Biochemist: Our starting design is a 66-residue minibinder against a cytokinin riboside 5'-monophosphate phosphoribohydrolase from Nostocales.

The target sequence is: MMRPKFNICVFCGSKSGNNPIYQTIAGHLVKQMAKREIGLVYGGASIGLMGTIATECLETGGYVVGVLPEILTPYEIAHSGLSQLINTNSMHERKAMMYQLSNAFIALPGGVGTLDELFEIVTWAHLDIHKKPIVLLNIAEFFDPLLTYLNHTVKEGFVSDQLRSLIRVYDDVELMLDDLQEDFLTVDANTLAISSQKSTDEYSLLVEELKLQQDISNVNIEKNLYNSMQLNEIQTVTEQ

The binder starts as: MTWKEFREELEEFAKNQLQYGGLVLTAADMAQEDLENGEATENQAMHYVMETALRALKFDQEEAAR

Folding the sequences together gives this model.
């Protein structure tokens, strides 16, 4: 089974919620991803809503990657049918790995854990760590209270219009996936062009600069590394 | 430098210097598989692993700031 080029991380609640439409649309989403050869990245659990829809994705012929922290292995039974299981050393590494493996993020209905995952990815985009799409799939208006709150934070001056715009909202699975795949085609073409322009000797120089950054913690060296990789929009927390 | 030398350098750096170094190890394994399957060139593999190392460094810096 070949790993897809386009992979989407899906965040959702451990519980199915009080409305059966949540599970129905989540199932439809992952079946559509499978049919489109889009990889599913998730937390790796065999049970709960996410485990159920991961199974549905696999049964449709989809590619599913689970990311499970070692500390949770005694408590979360890993899904035995996954295309790939990656174990991590911490909950924070789990989130970073899910980000690493994914080209876009979809939040489904869920609770506090879902919002924690969503807003960490939003914060990373705001800090220019990534430019990957972040989407709310607003099933049965589930996210309307959150959207009202976010719009209020913009009105009250705590959140900029630019930050708010990082979160896209859809209520149609096919339209959402069409848009995300179109965005990815542009990104994939740009990545290919950048890597084709560099020689292997240039990567040798980047390795040496990376080692110098670790020894000296030099902001100018770090900026040169990010500029060379065309990650110019990543800011360090320590910059004024 | 060859892909093998590059991979060894970055994996050693990640294991010894990065709290989020597991990202680099996973990226190197994935890049190696893509090379073996003809799905990537050496340049593409090095690019992916180097990009991953820089992001892992950023995550380390963000965790230290918390």
């Amino acid at each position: 089974m070949m790993r897809p080029k386009f992979n989407i991380c899906v965040f959702c609640g451990s519980k199915s919620g009080n409305n059966p439409i949540y599970q129905t649309i989540a199932g439809h989403l992952v079946k559509q991803m499978a049919k489109r050869e889009i990889g599913l990245v998730y937390g790796g659990a065999s049970i709960g809503l996410m485990g159920t829809i991961a199974t549905e994705c696999l049964e449709t012929g989809g590619y599913v990657v689970g990311v499970l922290p070692e500390i949770l292995t005694p408590y979360e039974i890993a899904h035995s049918g996954l295309s790939q299981l990656i174990n991590t050393n911490s909950m924070h590494e789990r989130k970073a790995m899910m980000y690493q493996l994914s080209n876009a993020f979809i939040a489904l209905p869920g609770g506090v854990g879902t919002l924690d995952e969503l807003f960490e990815i939003v914060t990373w985009a705001h800090l220019d760590i990534h430019k990957k799409p972040i989407v709310l799939l607003n099933i049965a208006e589930f996210f309307d209270p959150l959207l009202t709150y976010l719009n209020h934070t913009v009105k009250e001056g705590f959140v900029s219009d630019q930050l708010r715009s990082l979160i896209r909202v859809y209520d149609d699975v096919e339209l959402m996936l069409d848009d995300l795949q179109e965005d990815f085609l542009t990104v994939d073409a740009n990545t290919l062009a950048i890597s084709s322009q560099k020689s292997t000797d240039e990567y040798s120089l980047l390795v040496e600069e990376l080692k110098l950054q670790q020894d000296i913690s030099n902001v100018n060296i770090e900026k040169n590394l990010y500029n060379s990789m065309q990650l110019n929009e990543i800011q360090t927390v320590t910059e004024q | 430098m060859t892909w093998k030398e590059f991979r060894e350098e970055l994996e050693e750096f990640a294991k010894n210097q990065l709290q989020y170094g597991g990202l680099v190890l996973t990226a190197a394994d994935m890049a190696q598989e893509d090379l073996e399957n003809g799905e990537a060139t050496e340049n593409q593999a090095m690019h992916y692993v180097m990009e991953t190392a820089l992001r892992a460094l950023k995550f380390d810096q963000e965790e230290a700031a918390r």

How does it sit?

Structural biologist: The structures and the changes in binding are all predictions, with nothing measured. The binder has three helices. Its Phe6, Phe13, Met46 and Met50 lie along the target helix that includes Tyr203, Val207 and Leu210. Its Tyr20, Leu23 and Phe59 gather around Ala96 on another target helix, while its Met30 and Asp34 reach Arg3 near the target's N-terminus. Each candidate is compared with the parent sequence, meaning the best design so far.

Biochemist: What does Phe13Met do in the first helix?

Structural biologist: Predicted affinity is essentially unchanged, so the parent sequence stays. Methionine keeps the ring's contacts with target Leu210 and Gln214 but loses Lys211, while binder Leu57 picks up target Gln214. A flexible hydrophobic chain seems an adequate substitute here.

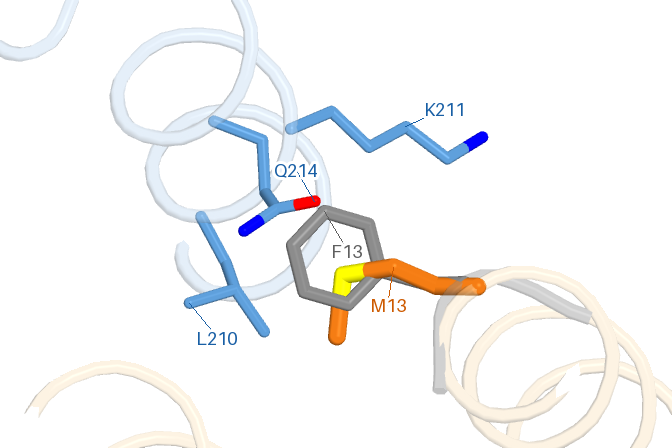
Phe13Met is shown with the old side chain in gray, the new in orange, and target Leu210, Lys211 and Gln214 in blue. Each close-up shows one of several predicted models, with close polar atoms joined by dashes; the text goes by what most predictions agree on, which may be fewer bonds.

Biochemist: And Gln17Leu together with Leu54Lys?

Structural biologist: That candidate scores far below the parent sequence and is dropped. Binder Gln17, in a loop, only grazes target Gln214, whereas Leu54 in the third helix rests against target Leu225, Tyr226, Met229 and Leu231. The mutant cannot be placed reliably. A charge in that hydrophobic patch could be costly, but either mutation might be responsible.

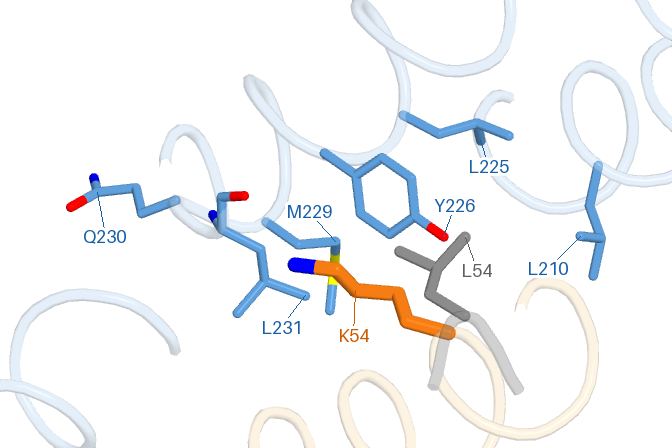
Leu54Lys is overlaid on the parent's pose, near target Leu225, Tyr226, Met229 and Leu231.

Biochemist: How does Met30Tyr fare in the second helix?

Structural biologist: Predicted affinity rises, and this becomes the parent sequence. Tyrosine keeps methionine's packing against target Arg3 and Leu101, adds a backbone hydrogen bond to Arg3, and both touches and hydrogen-bonds to target Gln84. A ring with a polar tip probably suits this mixed surface. Binder Glu33 also gains a salt bridge to target Arg3, though the third helix gives up some contacts.

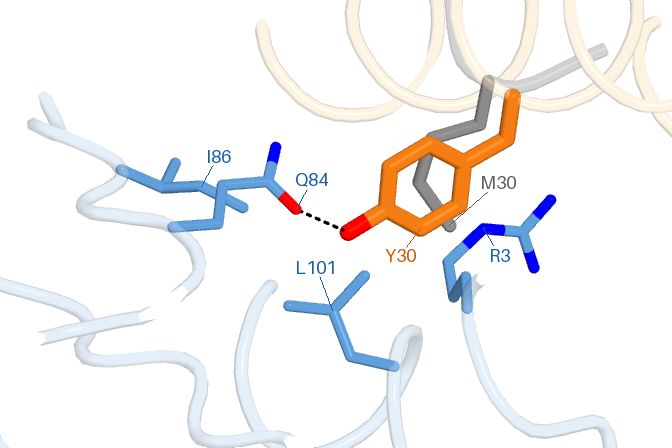
Met30Tyr is shown with target Arg3, Gln84, Ile86 and Leu101.

Biochemist: What about Ala53Ile in the third helix?

Structural biologist: The predicted effect is strongly negative, so alanine stays. It only brushes target Leu210, and with isoleucine no dependable binding arrangement emerges. There may be too little room for a branched side chain, which also favors a helix less than alanine does.

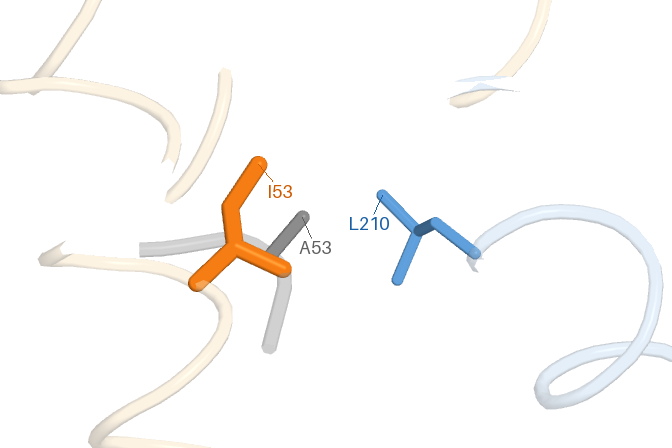
Ala53Ile is shown beside target Leu210.

Biochemist: Further along that helix, what comes of Phe59Trp?

Structural biologist: It scores below the parent sequence and is set aside. Phenylalanine nestles against target Ala96, Tyr99 and Trp124, and tryptophan loses Tyr99. Contacts appear elsewhere, including with target Gln214, but the larger ring apparently fits this site less well.

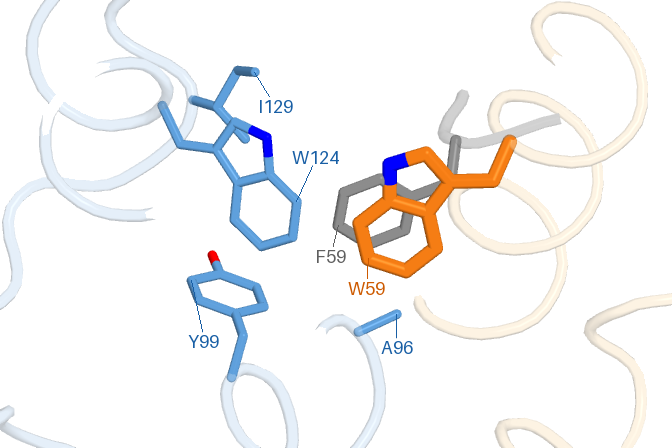
Phe59Trp is shown among target Ala96, Tyr99, Trp124 and Ile129.

Biochemist: And His47Val, in the same helix?

Structural biologist: The predicted effect is about neutral, and histidine is retained. It touches target Ser195 and Tyr203 and hydrogen-bonds to the latter. Valine keeps only the packing against Tyr203, suggesting that the hydrogen bond contributes little.

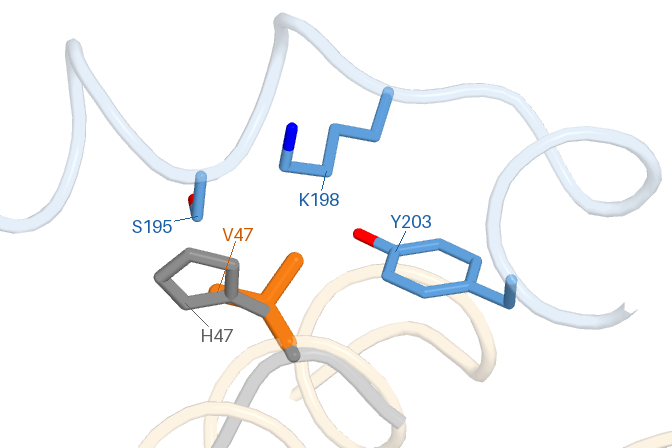
His47Val is shown with target Ser195, Lys198 and Tyr203.

Biochemist: One turn along, what does Met50Tyr do?

Structural biologist: It scores about level with the parent sequence, which stays. Methionine contacts target Leu206 and Val207, while tyrosine contacts Tyr203 and Leu206. This looks like an even trade along the target helix, and new contacts from binder Leu57 and Ala64 bring no evident benefit.

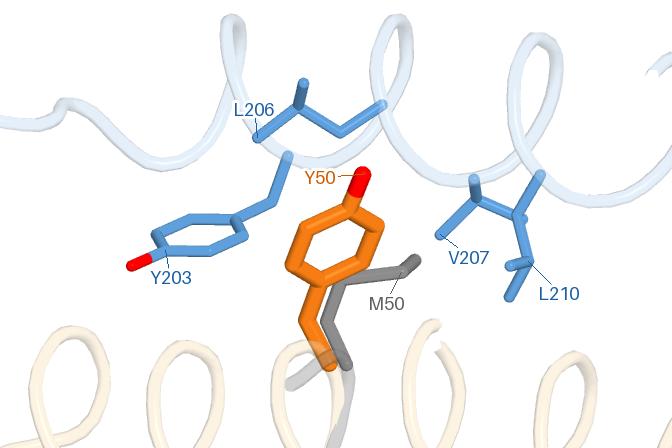
Met50Tyr is shown against target Tyr203, Leu206, Val207 and Leu210.

Biochemist: What happens with Leu23Ser in the second helix?

Structural biologist: Predicted affinity falls sharply, so leucine remains. It lies against target Ala96, Met97 and Gln100, with a backbone hydrogen bond to Gln100. The serine candidate has no trustworthy placement, plausibly because a small polar group cannot replace that hydrophobic bulk.

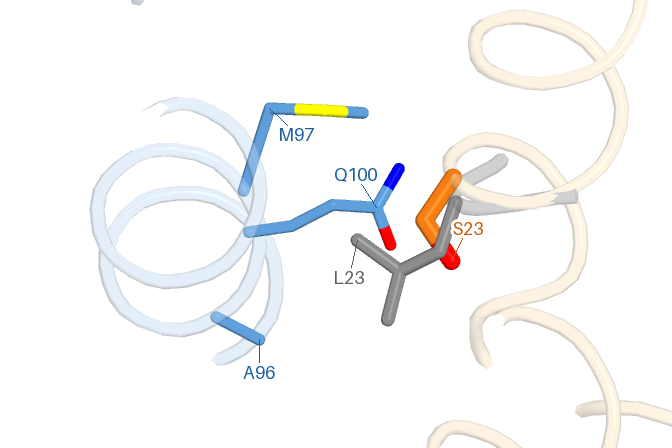
Leu23Ser is laid onto the parent's pose beside target Ala96, Met97 and Gln100.

Biochemist: How about Leu57Phe in the third helix?

Structural biologist: This candidate scores far below the parent sequence and is discarded. Leucine makes only glancing contact with target Leu210 and Gln213, and the phenylalanine version docks uncertainly. Those light contacts do not explain the loss, though crowding by the ring is possible.

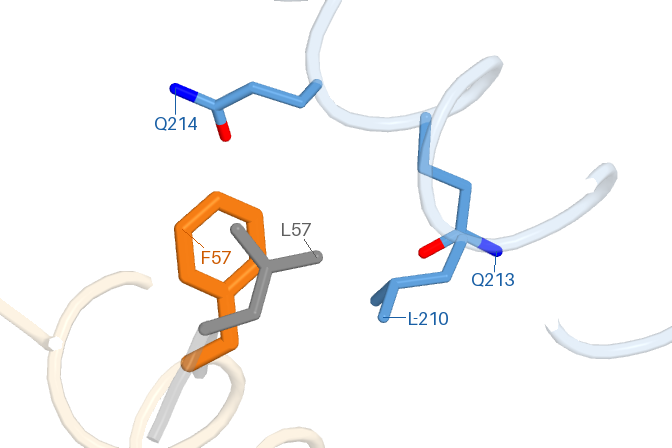
Leu57Phe is superimposed on the parent's pose near target Leu210, Gln213 and Gln214.

Biochemist: What does Leu18His paired with Leu54Lys give?

Structural biologist: The predicted effect is positive, and both mutations enter the parent sequence. In the binder's loop, Leu18 has no steady partner, whereas histidine hydrogen-bonds to target Asn218 and leans on Ile221. Binder position 54 only skims target Leu210 with either side chain. Elsewhere, binder Glu12 gains a salt bridge to target Lys211, and binder His47 loses its hydrogen bond.

The contacts point toward His18, but its contribution is not isolated. Leu54 is already away from its original hydrophobic patch in the parent, which may explain why lysine is tolerated in this pairing.

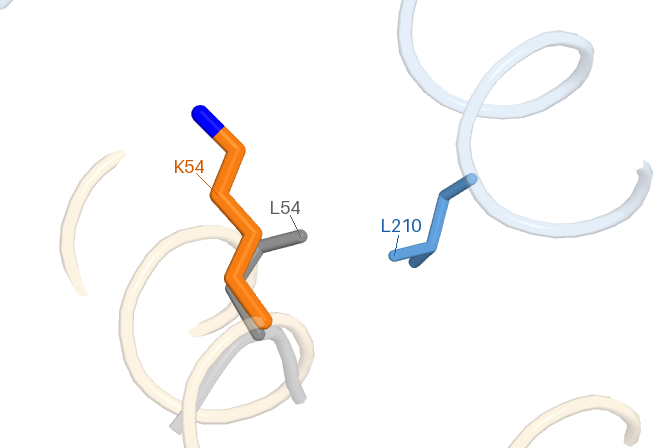
Leu54Lys is shown beside target Leu210.

Biochemist: Back in the second helix, what about Leu23Lys?

Structural biologist: Predicted affinity falls steeply, and leucine again stays, against target Ala96, Met97 and Gln100. Lysine yields no convincing complex. Since both a short polar residue and a long charged one do badly, this position seems to need hydrophobic packing that length alone cannot supply.

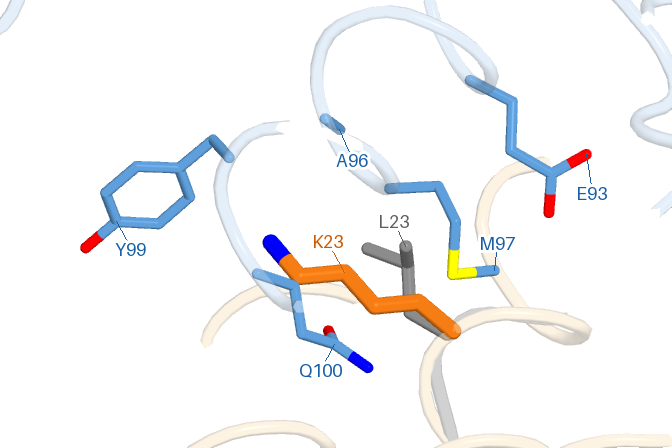
Leu23Lys is overlaid on the parent's pose near target Glu93, Ala96, Met97 and Gln100.

Biochemist: And Asn43Arg, early in the third helix?

Structural biologist: The predicted effect is heavily negative, so it is not kept. Asparagine hydrogen-bonds to the backbone of target Ser196 and Lys198. With arginine the binder's position is uncertain, and I suspect the long chain cannot reproduce that close fit to the target loop.

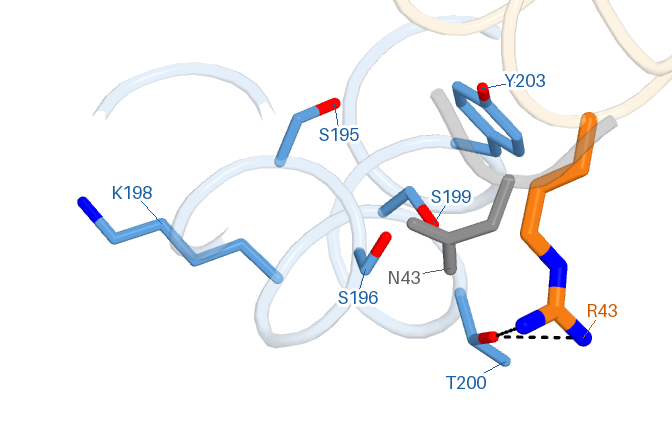
Asn43Arg is shown with target Ser196, Lys198, Ser199 and Thr200.

Biochemist: In the loop just before it, what does Glu39Asp do?

Structural biologist: Predicted affinity holds about steady, and the parent sequence keeps glutamate. Either acid forms a salt bridge with target Lys5, so charge appears to matter more than reach. Binder Leu10 loses contact with target Val207 at no apparent cost.

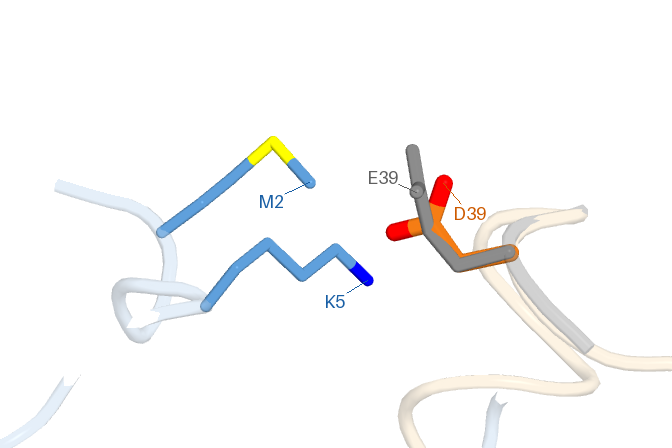
Glu39Asp is shown near target Met2 and Lys5.

Biochemist: What about Met1Gln at the binder's N-terminus?

Structural biologist: It scores far below the parent sequence and is rejected. Methionine rests on target Tyr203 and Ser204, and its backbone hydrogen-bonds to that of target Thr200. The mutant has no well-defined placement. Glutamine could offer the same backbone bond, so losing the nonpolar side chain is the likelier cause.

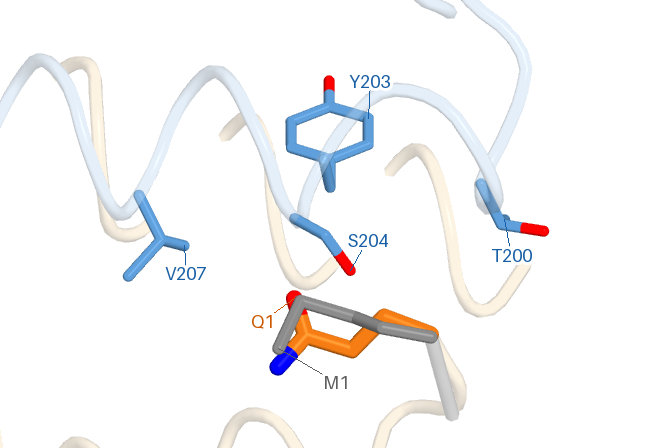
Met1Gln is laid onto the parent's pose beside target Thr200, Tyr203, Ser204 and Val207.

Biochemist: How does Gln19Trp fare, in the loop after the first helix?

Structural biologist: It scores above the parent sequence and takes its place. Glutamine's hydrogen bonds with target Asn89 and Ser90 give way to tryptophan packing against target Ile221. Covering that hydrophobic side chain may be worth more than polar bonds that compete with water. Binder Glu63 also gains contact with target His92, while a few contacts elsewhere disappear.

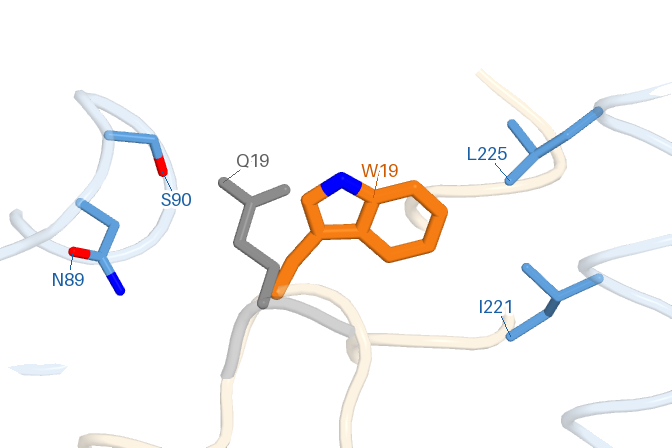
Gln19Trp is shown with target Asn89, Ser90, Ile221 and Leu225.

Biochemist: And Tyr20Phe combined with Met50Phe?

Structural biologist: Predicted affinity falls a long way, and neither is carried forward. Binder Tyr20 sits against target His92, Glu93 and Ala96, but phenylalanine scarcely reaches Glu93. At binder position 50, the ring keeps target Tyr203, Leu206 and Leu210 and loses Val207. Binder Met1 also loses its backbone hydrogen bond. This pair alone cannot tell us which mutation is responsible.

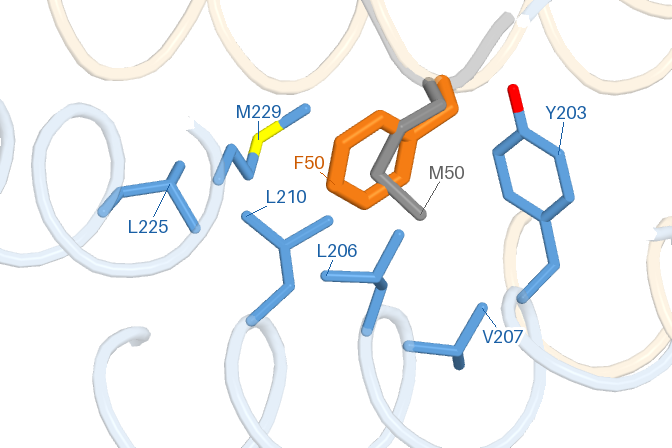
Met50Phe is shown among target Tyr203, Leu206, Val207 and Leu210.

Biochemist: What does Tyr20Phe do alone?

Structural biologist: Its predicted effect is strongly negative, so tyrosine stays. Removing just the hydroxyl from this loop residue leaves no reliable complex, and could account for the pair's result without Met50Phe. The hydroxyl may suit the polar surroundings of target His92 and Glu93, but tyrosine shows only packing there, so the contacts do not fully explain it.

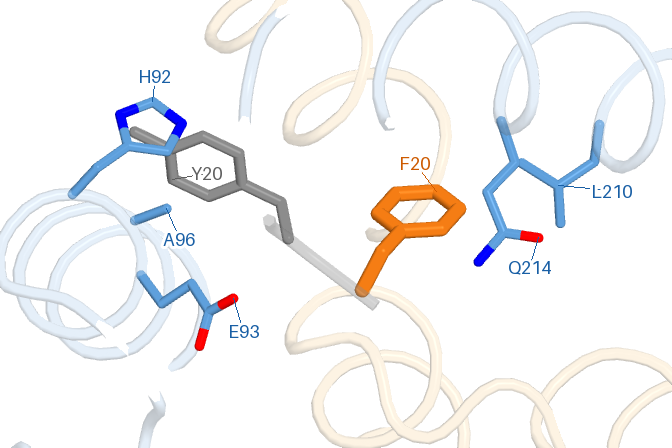
Tyr20Phe is shown with target His92, Glu93 and Ala96.

Biochemist: What comes of Met46Phe in the third helix?

Structural biologist: The candidate scores far below the parent sequence, which is retained. Methionine fits against target Thr200 and Tyr203, while the phenylalanine version cannot be positioned with confidence. A rigid ring may be unable to settle where a flexible chain does.

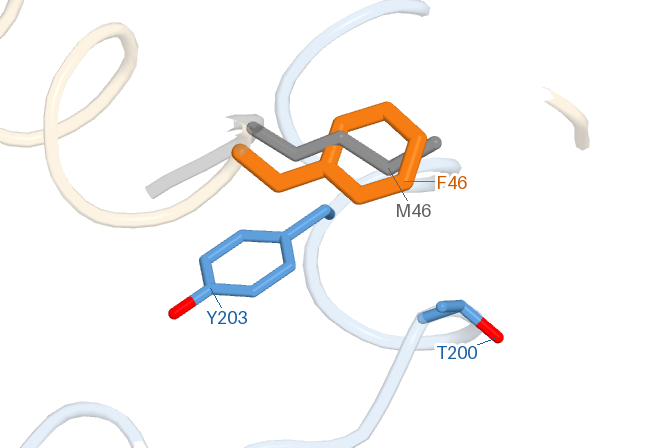
Met46Phe is shown beside target Thr200 and Tyr203.

Biochemist: Which design is best overall?

Structural biologist: The one carrying Leu18His, Gln19Trp, Met30Tyr and Leu54Lys. It scores far above the starting design, and its interface is predicted with confidence.

Its sequence is: MTWKEFREELEEFAKNQHWYGGLVLTAADYAQEDLENGEATENQAMHYVMETAKRALKFDQEEAAR

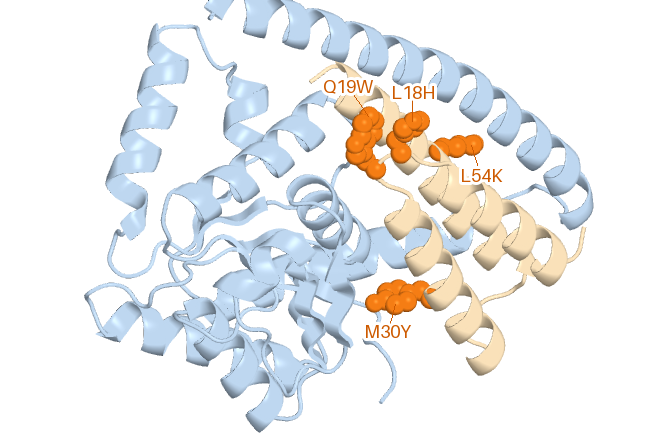
The whole final complex is shown with the target in pale blue, the binder in pale orange, and side chains that differ from the start as orange spheres.

Biochemist: So what does this target want from a binder?

Structural biologist: The predictions favor closely fitted, largely hydrophobic packing on two target helices. Around target Ala96, that means binder Tyr20 with its hydroxyl, a nonpolar Leu23, and Phe59 in preference to tryptophan. Along target Thr200 to Gln214, binder Met1, Phe6, Phe13, Met46 and Met50 supply the packing, with a compact, polar Asn43 bonding to the adjoining backbone. There is some latitude, since the binder tolerates methionine at 13, valine at 47 or tyrosine at 50.

Around that core, the predictions favor binder Tyr30 reaching target Gln84, and a loop with Trp19 and probably His18 meeting target Ile221 and Asn218. Acidic binder residues complement target Arg3, Lys5 and Lys211.

They disfavor polar replacements for binder Met1 or Leu23, arginine at 43, and added bulk in the form of phenylalanine at 46 or 57 or isoleucine at 53. Even where a side chain hardly meets the target, there may be no room to enlarge it.